Student: The target is VacJ: MDSINRQVAVIKPKDPYIKWINSLPGTTDPVSIDELQDDCTAILLPHFDTEQESMNFLKKNFRSIFENELFGWHTDEKDWPKKLSFRLFQEWFEIELHTEVIDFGKGSITIEKY

The starting antibody Fv, numbered sequentially along each chain, is: VH: QVQLVQSGAEVKKPGASVKVSCKASGYTRTKYAIHWVRQAPGQGLEYMGWINLLLGNTNYAQKFQGRVTMTRDTSISTVYMEVRRLRSDDTAVYYCATFLFYSFVWGQGTLVTVSS VL: DIVMTQSPSSLSASVGDRVTITCRASQNISKNLHWYQHEPGKAPKLLIYAASNLGGGVTSRFSGSGSGTDFTLTISTLQPEDFATYYCLQLYSELLTFGGGTKVDIK

The two are predicted to dock like this:
């Protein structure tokens, strides 16, 4: 088992995100926060010495993460929040930072491009 | 890593219906919309619409409204896409896909052949 | 539905050539235009997102430009692995639409 030169941000849904999802047109079966928190998105970050550096990195890169969550549910931007800001991102998601990441896998990490 | 596994190839006569399944596996991306795209022989990719597995909402491209129905079974993480009143020009490979950071994770495709 | 008009539908080129492919939207889609490479028997691969940003691990031989209605994909120096079909895709509206595709064949 090996450590890697990355840290992790887990993007955990909060109530405003759930409310938006359940307000989408045509929804027949609303979802609960528990259902969405069963498998949160984990983002690999460069290794930083301070939490502030990690948050600054996310502040510069949050838009694609936010859009991935929004577009995943609903493609029409007219129903998205009007302004995607880092402040709004933090209102809709809890950013849970983890610095110790250990690879228990056998063999090298492989990368598959989409 | 999530995988989308589709049902097998089908041969249908004009006027029949076909229902293709798409099952999400590997910690499943069941919380997101599943998109359907087809490609007829020698043609480009053609977008058909989407269904959200958890929410149950759908949206169909205008060309397919009235002929296509998408449904889901949340207990087995599966969506279905049905084309009714098949014509020969519905012969195509049908794909399901899910969005991932401006790209898509694609199913393996399902060949539907409509012939008399 | 937003109509995406892609041209040319096909072209023949030699290794080393500069290739330009265009895509025009029937309405303003800002920078919500993405380019994919499609090889027979494989899934489409993201090349360019949001008009001009390289996808992960995509060689800098590929570049994209444009905003609004007119968009361009450029391959600066065509390589043997670049013979494929290229699609633009708009992600602006609720219903996605592909361009008709551009098949790049060896001359």
């Amino acid at each position: 088992m090996d450590s890697i030169n990355r840290q992790v941000a887990v993007i955990k849904p909060k109530d405003p995100y759930i409310k938006w999802i359940n307000s989408l047109p045509g929804t027949t079966d609303p979802v609960s926060i528990d259902e969405l928190q069963d498998d949160c998105t984990a983002i690999l970050l460069p290794h930083f010495d301070t939490e502030q550096e990690s948050m600054n990195f996310l502040k510069k890169n949050f838009r694609s993460i936010f859009e991935n969550e929004l577009f995943g549910w609903h493609t029409d931007e007219k129903d998205w929040p009007k302004k995607l800001s880092f402040r709004l991102f933090q209102e809709w998601f809890e950013i849970e930072l983890h610095t110790e990441v250990i690879d228990f896998g056998k063999g090298s990490i492989t990368i598959e491009k989409y | 890593q999530v995988q989308l596994v589709q049902s097998g190839a089908e041969v249908k006569k004009p006027g029949a219906s076909v229902k293709v399944s798409c099952k999400a596996s590997g910690y499943t991306r069941t919380k997101y919309a599943i998109h359907w795209v087809r490609q007829a022989p020698g043609q480009g990719l053609e977008y058909m619409g989407w269904i959200n597995l958890l929410l149950g909402n759908t949206n169909y491209a205008q060309k397919f409204q009235g002929r296509v129905t998408m449904t889901r079974d949340t207990s087995i993480s599966t969506v279905y896409m049905e084309v009714r009143r098949l014509r020969s020009d519905d012969t195509a490979v049908y794909y399901c896909a899910t969005f991932l950071f401006y790209s898509f994770v694609w199913g393996q495709g399902t060949l539907v052949t409509v012939s008399s | 539905d937003i109509v995406m008009t892609q041209s040319p539908s096909s072209l023949s080129a030699s290794v080393g050539d500069r290739v330009t492919i265009t895509c025009r939207a029937s309405q303003n889609i800002s920078k919500n235009l993405h380019w994919y490479q499609h090889e027979p028997g494989k899934a489409p691969k993201l090349l360019i997102y949001a008009a001009s940003n390289l996808g992960g691990g995509v060689t800098s031989r590929f570049s994209g430009s444009g905003s609004g209605t007119d968009f361009t994909l450029t391959i600066s120096t065509l390589q043997p692995e670049d013979f494929a079909t290229y699609y633009c895709l708009q992600l602006y509206s609720e219903l996605l639409t592909f361009g008709g595709g551009t098949k790049v064949d060896i001359k």

Tutor: All structures and binding effects here are computed, not measured.

Student: Is the candidate with light-chain S30K and S93G predicted to improve on the starting design?

Tutor: Yes, an improvement, and it becomes the baseline. The contacts don't explain why: position 30 in CDR-L1 has no steady partner either way, and position 93 in CDR-L3 still only grazes the target's Thr75 and Asp76.

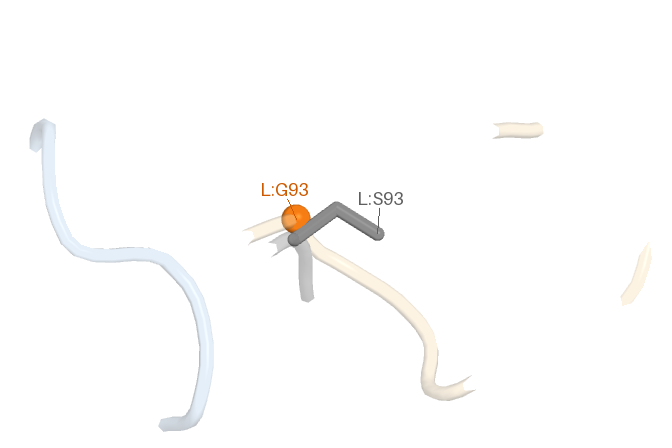
Light-chain S93G, with the old side chain gray and the new orange; target residues are blue in close-ups, but none is near enough here. In every panel, a dashed line is a polar contact in that particular model; some don't hold up in repeat predictions, and the text doesn't count them.

Student: Is it correct that heavy-chain F99M with light-chain N32Y and G56E outperforms that baseline?

Tutor: Incorrect; it is predicted to underperform badly. In CDR-H3, Phe99 lies against the target's Asn68 and Phe71, whereas methionine keeps only Phe71, and nearby contacts loosen. Light-chain Tyr32 gains hydrogen bonds to the target's Glu67 and Glu77, while light-chain Glu56 remains peripheral. Losing the ring's broad surface may outweigh those bonds.

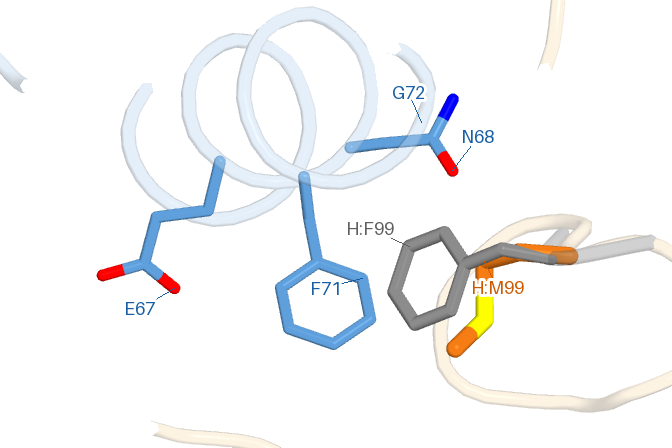
Heavy-chain F99M beside the target's Glu67, Asn68, Phe71 and Gly72.

Student: What's the verdict on heavy-chain T28Q, N52V and L100F?

Tutor: Favourable: predicted binding improves, and all three carry forward. In CDR-H1, Thr28 hardly reaches the target's Asp39, but the longer glutamine hydrogen-bonds to that residue's backbone and to Thr41. Val52 and Phe100 keep their predecessors' partners, the target's Trp73 and Tyr114 respectively. The new bonds are a plausible cause, though not an isolated one.

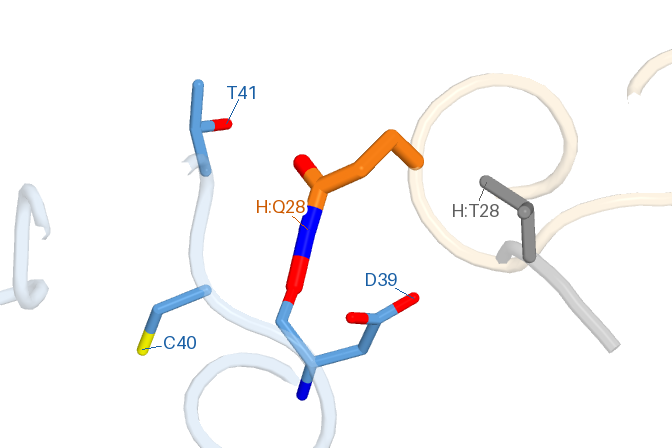
Heavy-chain T28Q near the target's Asp39, Cys40 and Thr41, with the old binder overlaid on the new pose.

Student: Are heavy-chain R29E, F101D and S103R predicted to be an improvement?

Tutor: No, a large step backward, and the candidate cannot be placed reliably, so its contacts are unknown. In the baseline, Arg29 has no steady partner, Phe101 rests on the target's Ser64, Ile65 and Asn68, and Ser103 hydrogen-bonds to the target's Tyr114 backbone. Putting charges into those close-fitting CDR-H3 sites is probably costly.

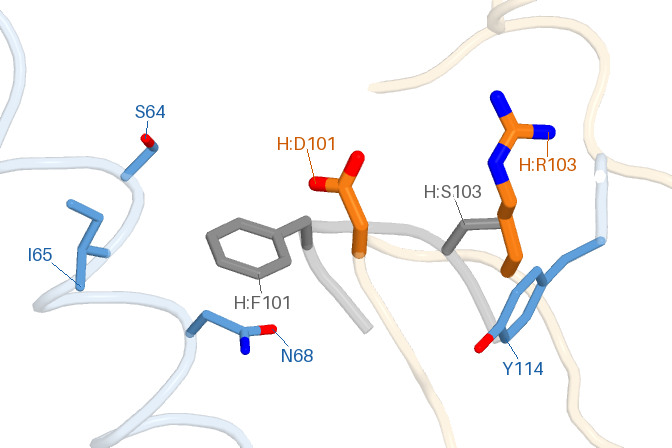
Heavy-chain F101D and S103R with the target's Ser64, Ile65, Asn68 and Tyr114.

Student: Is it correct that heavy-chain A33L and L55I with light-chain L95F beat the baseline?

Tutor: Incorrect; predicted performance is on par, so the baseline stays. Leu33 keeps alanine's backbone bond to the target's Gly72 and adds packing there and on Trp73 and His74. In CDR-H2, however, Ile55 loses leucine's contact with the target's Ile21 and some backbone bonding. Light-chain Phe95 gives up a faint touch on the target's Thr75. Gains and losses may cancel.

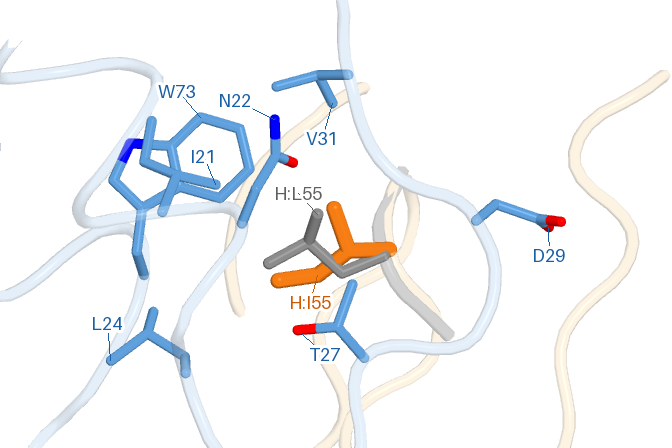
Heavy-chain L55I among the target's Ile21, Thr27, Asp29 and Trp73.

Student: What's the verdict on heavy-chain F101W and Y102W?

Tutor: Unfavourable, with weaker predicted binding. Trp101 trades the target's Ser64 for Ile43. Trp102 still lies against the target's Glu67 but loses Ser64 and tyrosine's hydrogen bond to that glutamate. The larger rings seem to fit this helix less well.

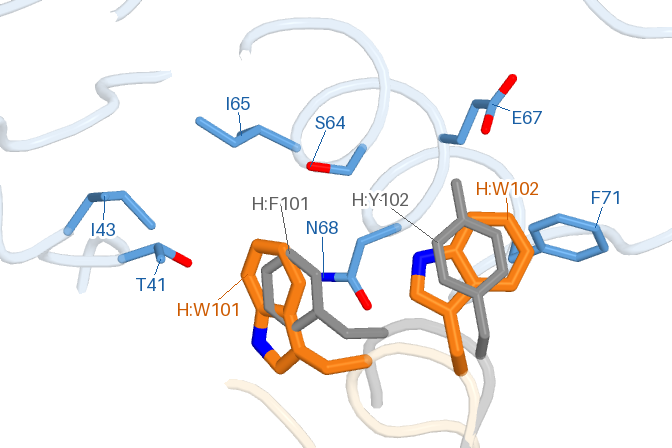
Heavy-chain F101W and Y102W near the target's Ile43, Ser64, Ile65, Glu67 and Asn68.

Student: Are heavy-chain K31L and Y102E with light-chain L91V predicted to improve on the baseline?

Tutor: No, a step backward. Heavy-chain Lys31 lies against the target's Leu36 and Trp73, while the shorter leucine holds neither. Glu102 loses tyrosine's packing and its bond to the target's Glu67, which may repel it. Light-chain Val91 still meets the target's Phe71, making the heavy-chain substitutions likelier causes.

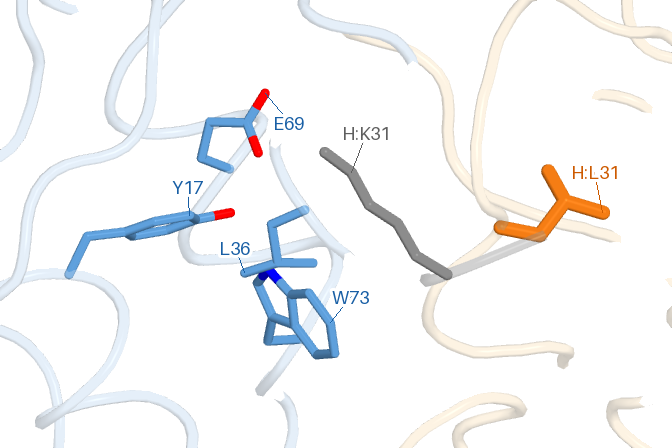
Heavy-chain K31L near the target's Tyr17, Leu36, Glu69 and Trp73.

Student: Is it correct that heavy-chain V52Y and G56D with light-chain E94H outperform the baseline?

Tutor: Incorrect; they fall far short in the prediction. Tyr52 adds contacts with the target's Leu24, Trp73 and His74, and Asp56 gains a backbone bond to the target's Thr28. But light-chain His94 loses glutamate's backbone bond to the target's Thr75, and heavy-chain Gln28 loses its bonds to Asp39 and Thr41. Local gains may shift the binder at the expense of contacts elsewhere.

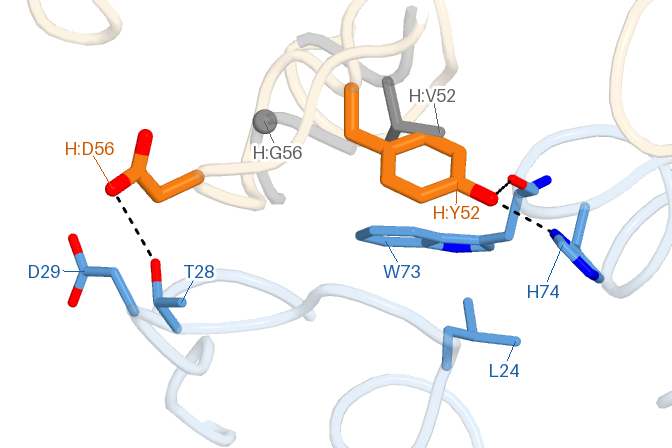
Heavy-chain V52Y and G56D near the target's Leu24, Thr28, Asp29, Trp73 and His74.

Student: What's the verdict on heavy-chain Q28T, L55S and F100K?

Tutor: Unfavourable: modelled binding weakens. Returning to threonine removes glutamine's hydrogen bonds. Small, polar Ser55 loses leucine's packing against the target's Ile21, Thr27 and Trp73, along with its backbone bonds to Thr28 and Asp29. Lys100 still lies along the target's Tyr114, so the other substitutions look more suspect.

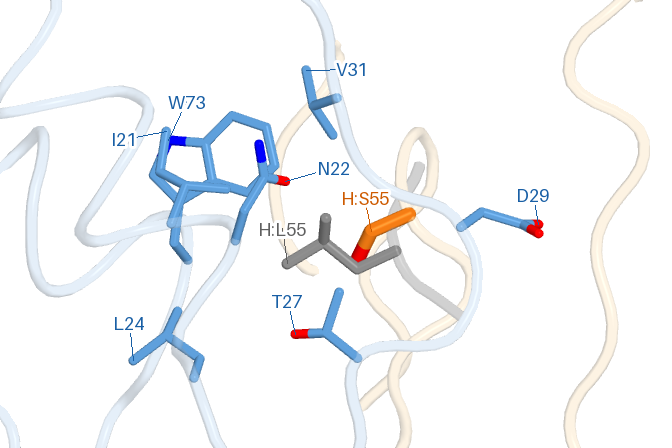
Heavy-chain L55S among the target's Ile21, Thr27, Asp29, Val31 and Trp73.

Student: Are heavy-chain W50N, L55V and F101L predicted to be an improvement?

Tutor: No, a step backward. Asn50 loses tryptophan's contacts with the target's His74 and Thr75. Val55 keeps the backbone bonds but no longer reaches the target's Ile21 or Trp73. Leu101 keeps its backbone bond to the target's Asn68, yet leaves that helix surface for Tyr114. Smaller side chains apparently leave these patches underfilled.

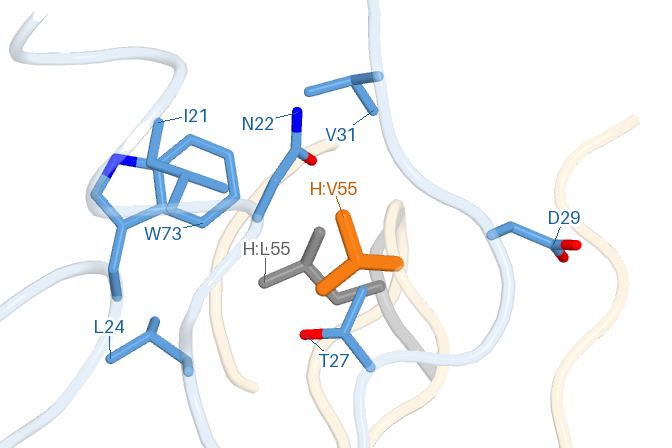
Heavy-chain L55V among the target's Ile21, Thr27, Asp29, Val31 and Trp73.

Student: Is it correct that light-chain K31N, N32R and L33V outperform the baseline?

Tutor: Correct; they outperform it in the prediction and form the new baseline. In CDR-L1, Asn32 only brushes the target's Glu77, whereas the long, positive arginine forms salt bridges with both Glu67 and Glu77. Light-chain Lys30 now pairs with that same Glu77. Positions 31 and 33 have no steady target contact before or after, so charge pairing is the likely explanation.

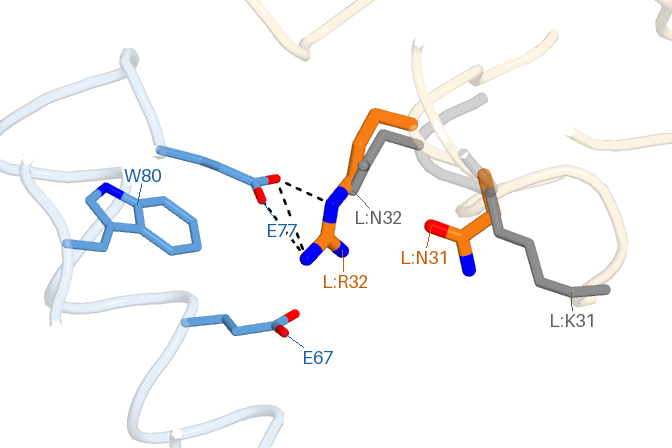
Light-chain N32R and K31N near the target's Glu67, Glu77 and Trp80.

Student: What's the verdict on heavy-chain G56T, F101W and Y102W?

Tutor: Unfavourable, with weaker predicted binding. Thr56 adds a hydrogen bond to the target's Thr28. However, Trp101 swaps the target's Ser64 for Thr41 and loses its backbone bond to Asn68, while Trp102 again lacks the bond to Glu67. This tryptophan pair fares poorly on both baselines.

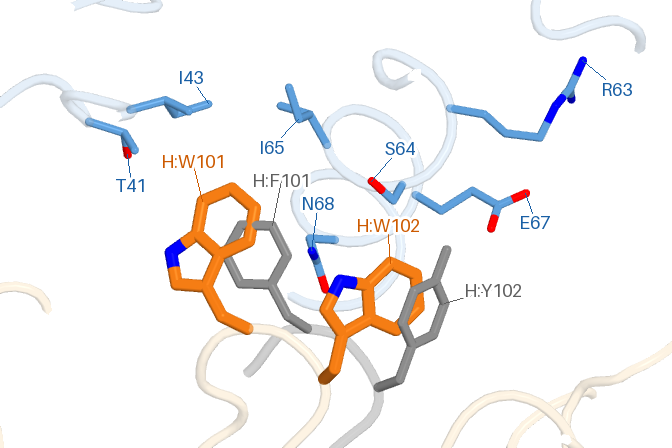
Heavy-chain F101W and Y102W near the target's Thr41, Ser64, Ile65, Glu67 and Asn68.

Student: Are heavy-chain Y32V, G56T and F101W predicted to improve on the baseline?

Tutor: No, a large step backward. Heavy-chain Tyr32 hydrogen-bonds to the target's Glu69 and covers Gly72 and Trp73; valine retains only Gly72. Thr56 stays marginal, Trp101 again trades the target's Ser64 for Ile43, and heavy-chain Gln28 loses its bonds to the target's backbone. Removing tyrosine's ring and hydroxyl plausibly contributes much of the damage.

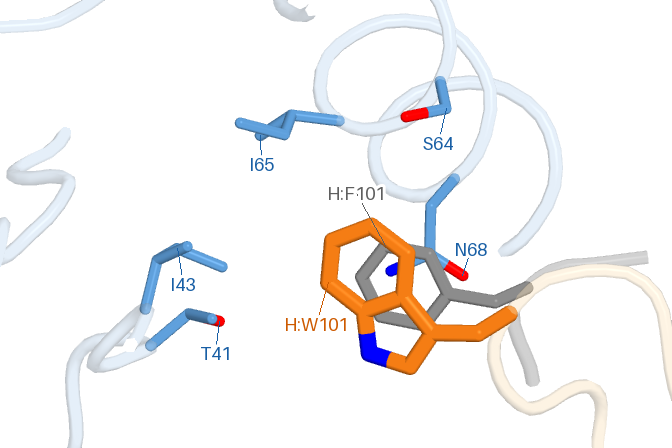
Heavy-chain F101W near the target's Thr41, Ile43, Ser64, Ile65 and Asn68.

Student: Is it correct that heavy-chain N57L, F99W and Y102R beat the baseline?

Tutor: Incorrect; they are predicted to underperform badly. Leu57 cannot make asparagine's side-chain bond to the target's Pro25 backbone. Trp99 gains a bond to the target's Asn68 and contact with Gly72, but Arg102 finds no steady partner, even with the target's Glu67 nearby. Opposite charge alone does not seem to replace tyrosine's fit.

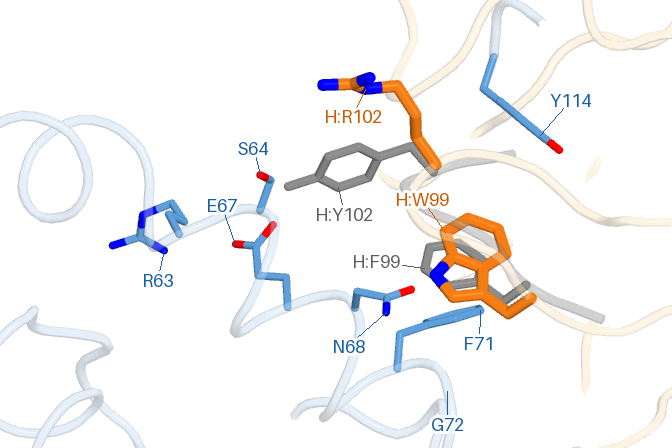
Heavy-chain F99W and Y102R near the target's Ser64, Glu67, Asn68, Phe71 and Gly72.

Student: What's the verdict on heavy-chain W50N and G56P with light-chain G93L?

Tutor: Neutral. Predicted binding is about unchanged, so the baseline stays. Trp50 is already marginal in this baseline, so asparagine may cost little. Pro56 gains a backbone bond to the target's Thr28, while light-chain Leu93 loses glycine's bond to the target's Thr75. Its neighbours gain backbone bonds, perhaps offsetting the lost salt bridges from light-chain Lys30 to the target's Glu77 and from light-chain Arg32 to Glu67.

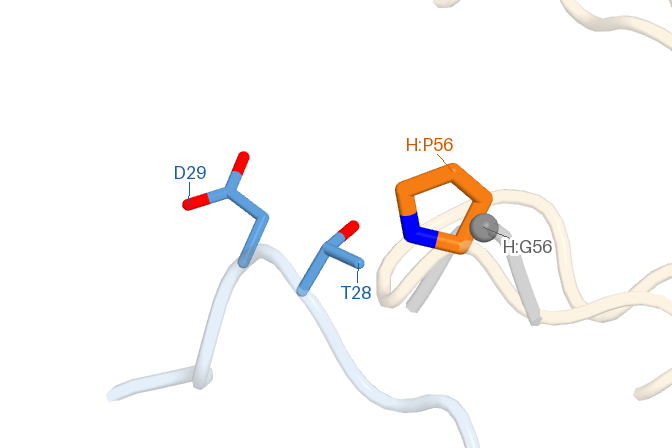
Heavy-chain G56P beside the target's Thr28 and Asp29.

Student: Which design is best overall?

Tutor: The one carrying heavy-chain T28Q, N52V and L100F with light-chain S30K, K31N, N32R, L33V and S93G. It is predicted to bind far better than the start, with a confidently modelled interface: VH: QVQLVQSGAEVKKPGASVKVSCKASGYQRTKYAIHWVRQAPGQGLEYMGWIVLLLGNTNYAQKFQGRVTMTRDTSISTVYMEVRRLRSDDTAVYYCATFFFYSFVWGQGTLVTVSS VL: DIVMTQSPSSLSASVGDRVTITCRASQNIKNRVHWYQHEPGKAPKLLIYAASNLGGGVTSRFSGSGSGTDFTLTISTLQPEDFATYYCLQLYGELLTFGGGTKVDIK

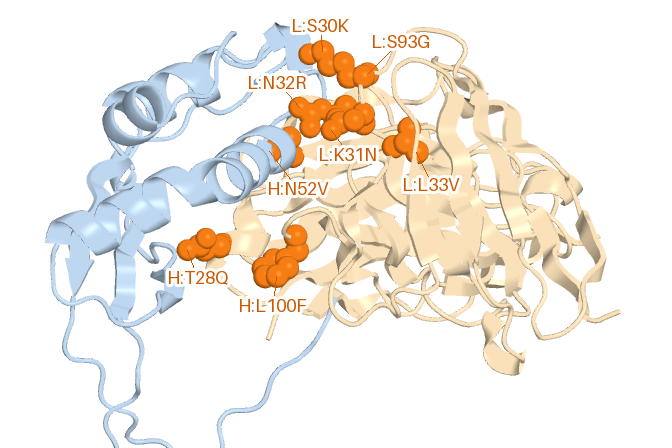
The final complex, with the target pale blue, the binder pale orange and side chains that differ from the start as orange spheres.

Student: What does this target want from a binder?

Tutor: Since substitutions come in groups, individual preferences remain inferences. The predictions favour aromatic side chains along the target's helix from Ser64 to Trp73: heavy-chain Phe99 and Phe101 for packing, and heavy-chain Tyr32 and Tyr102 to hydrogen-bond with Glu69 and Glu67 as well. Heavy-chain Leu55 suits the hydrophobic patch at the target's Ile21 and Trp73, and heavy-chain Phe100 and Ser103 hold the target's Tyr114.

At the edges, they favour long polar side chains: heavy-chain Gln28 reaching the target's Asp39 and Thr41, and positive light-chain Lys30 and Arg32 facing the acidic patch of Glu67 and Glu77.

They disfavour charges at heavy-chain 101 to 103, paired tryptophans at 101 and 102, and smaller side chains at heavy-chain 32 and 55. Extra contacts also tend not to help when established ones are lost elsewhere.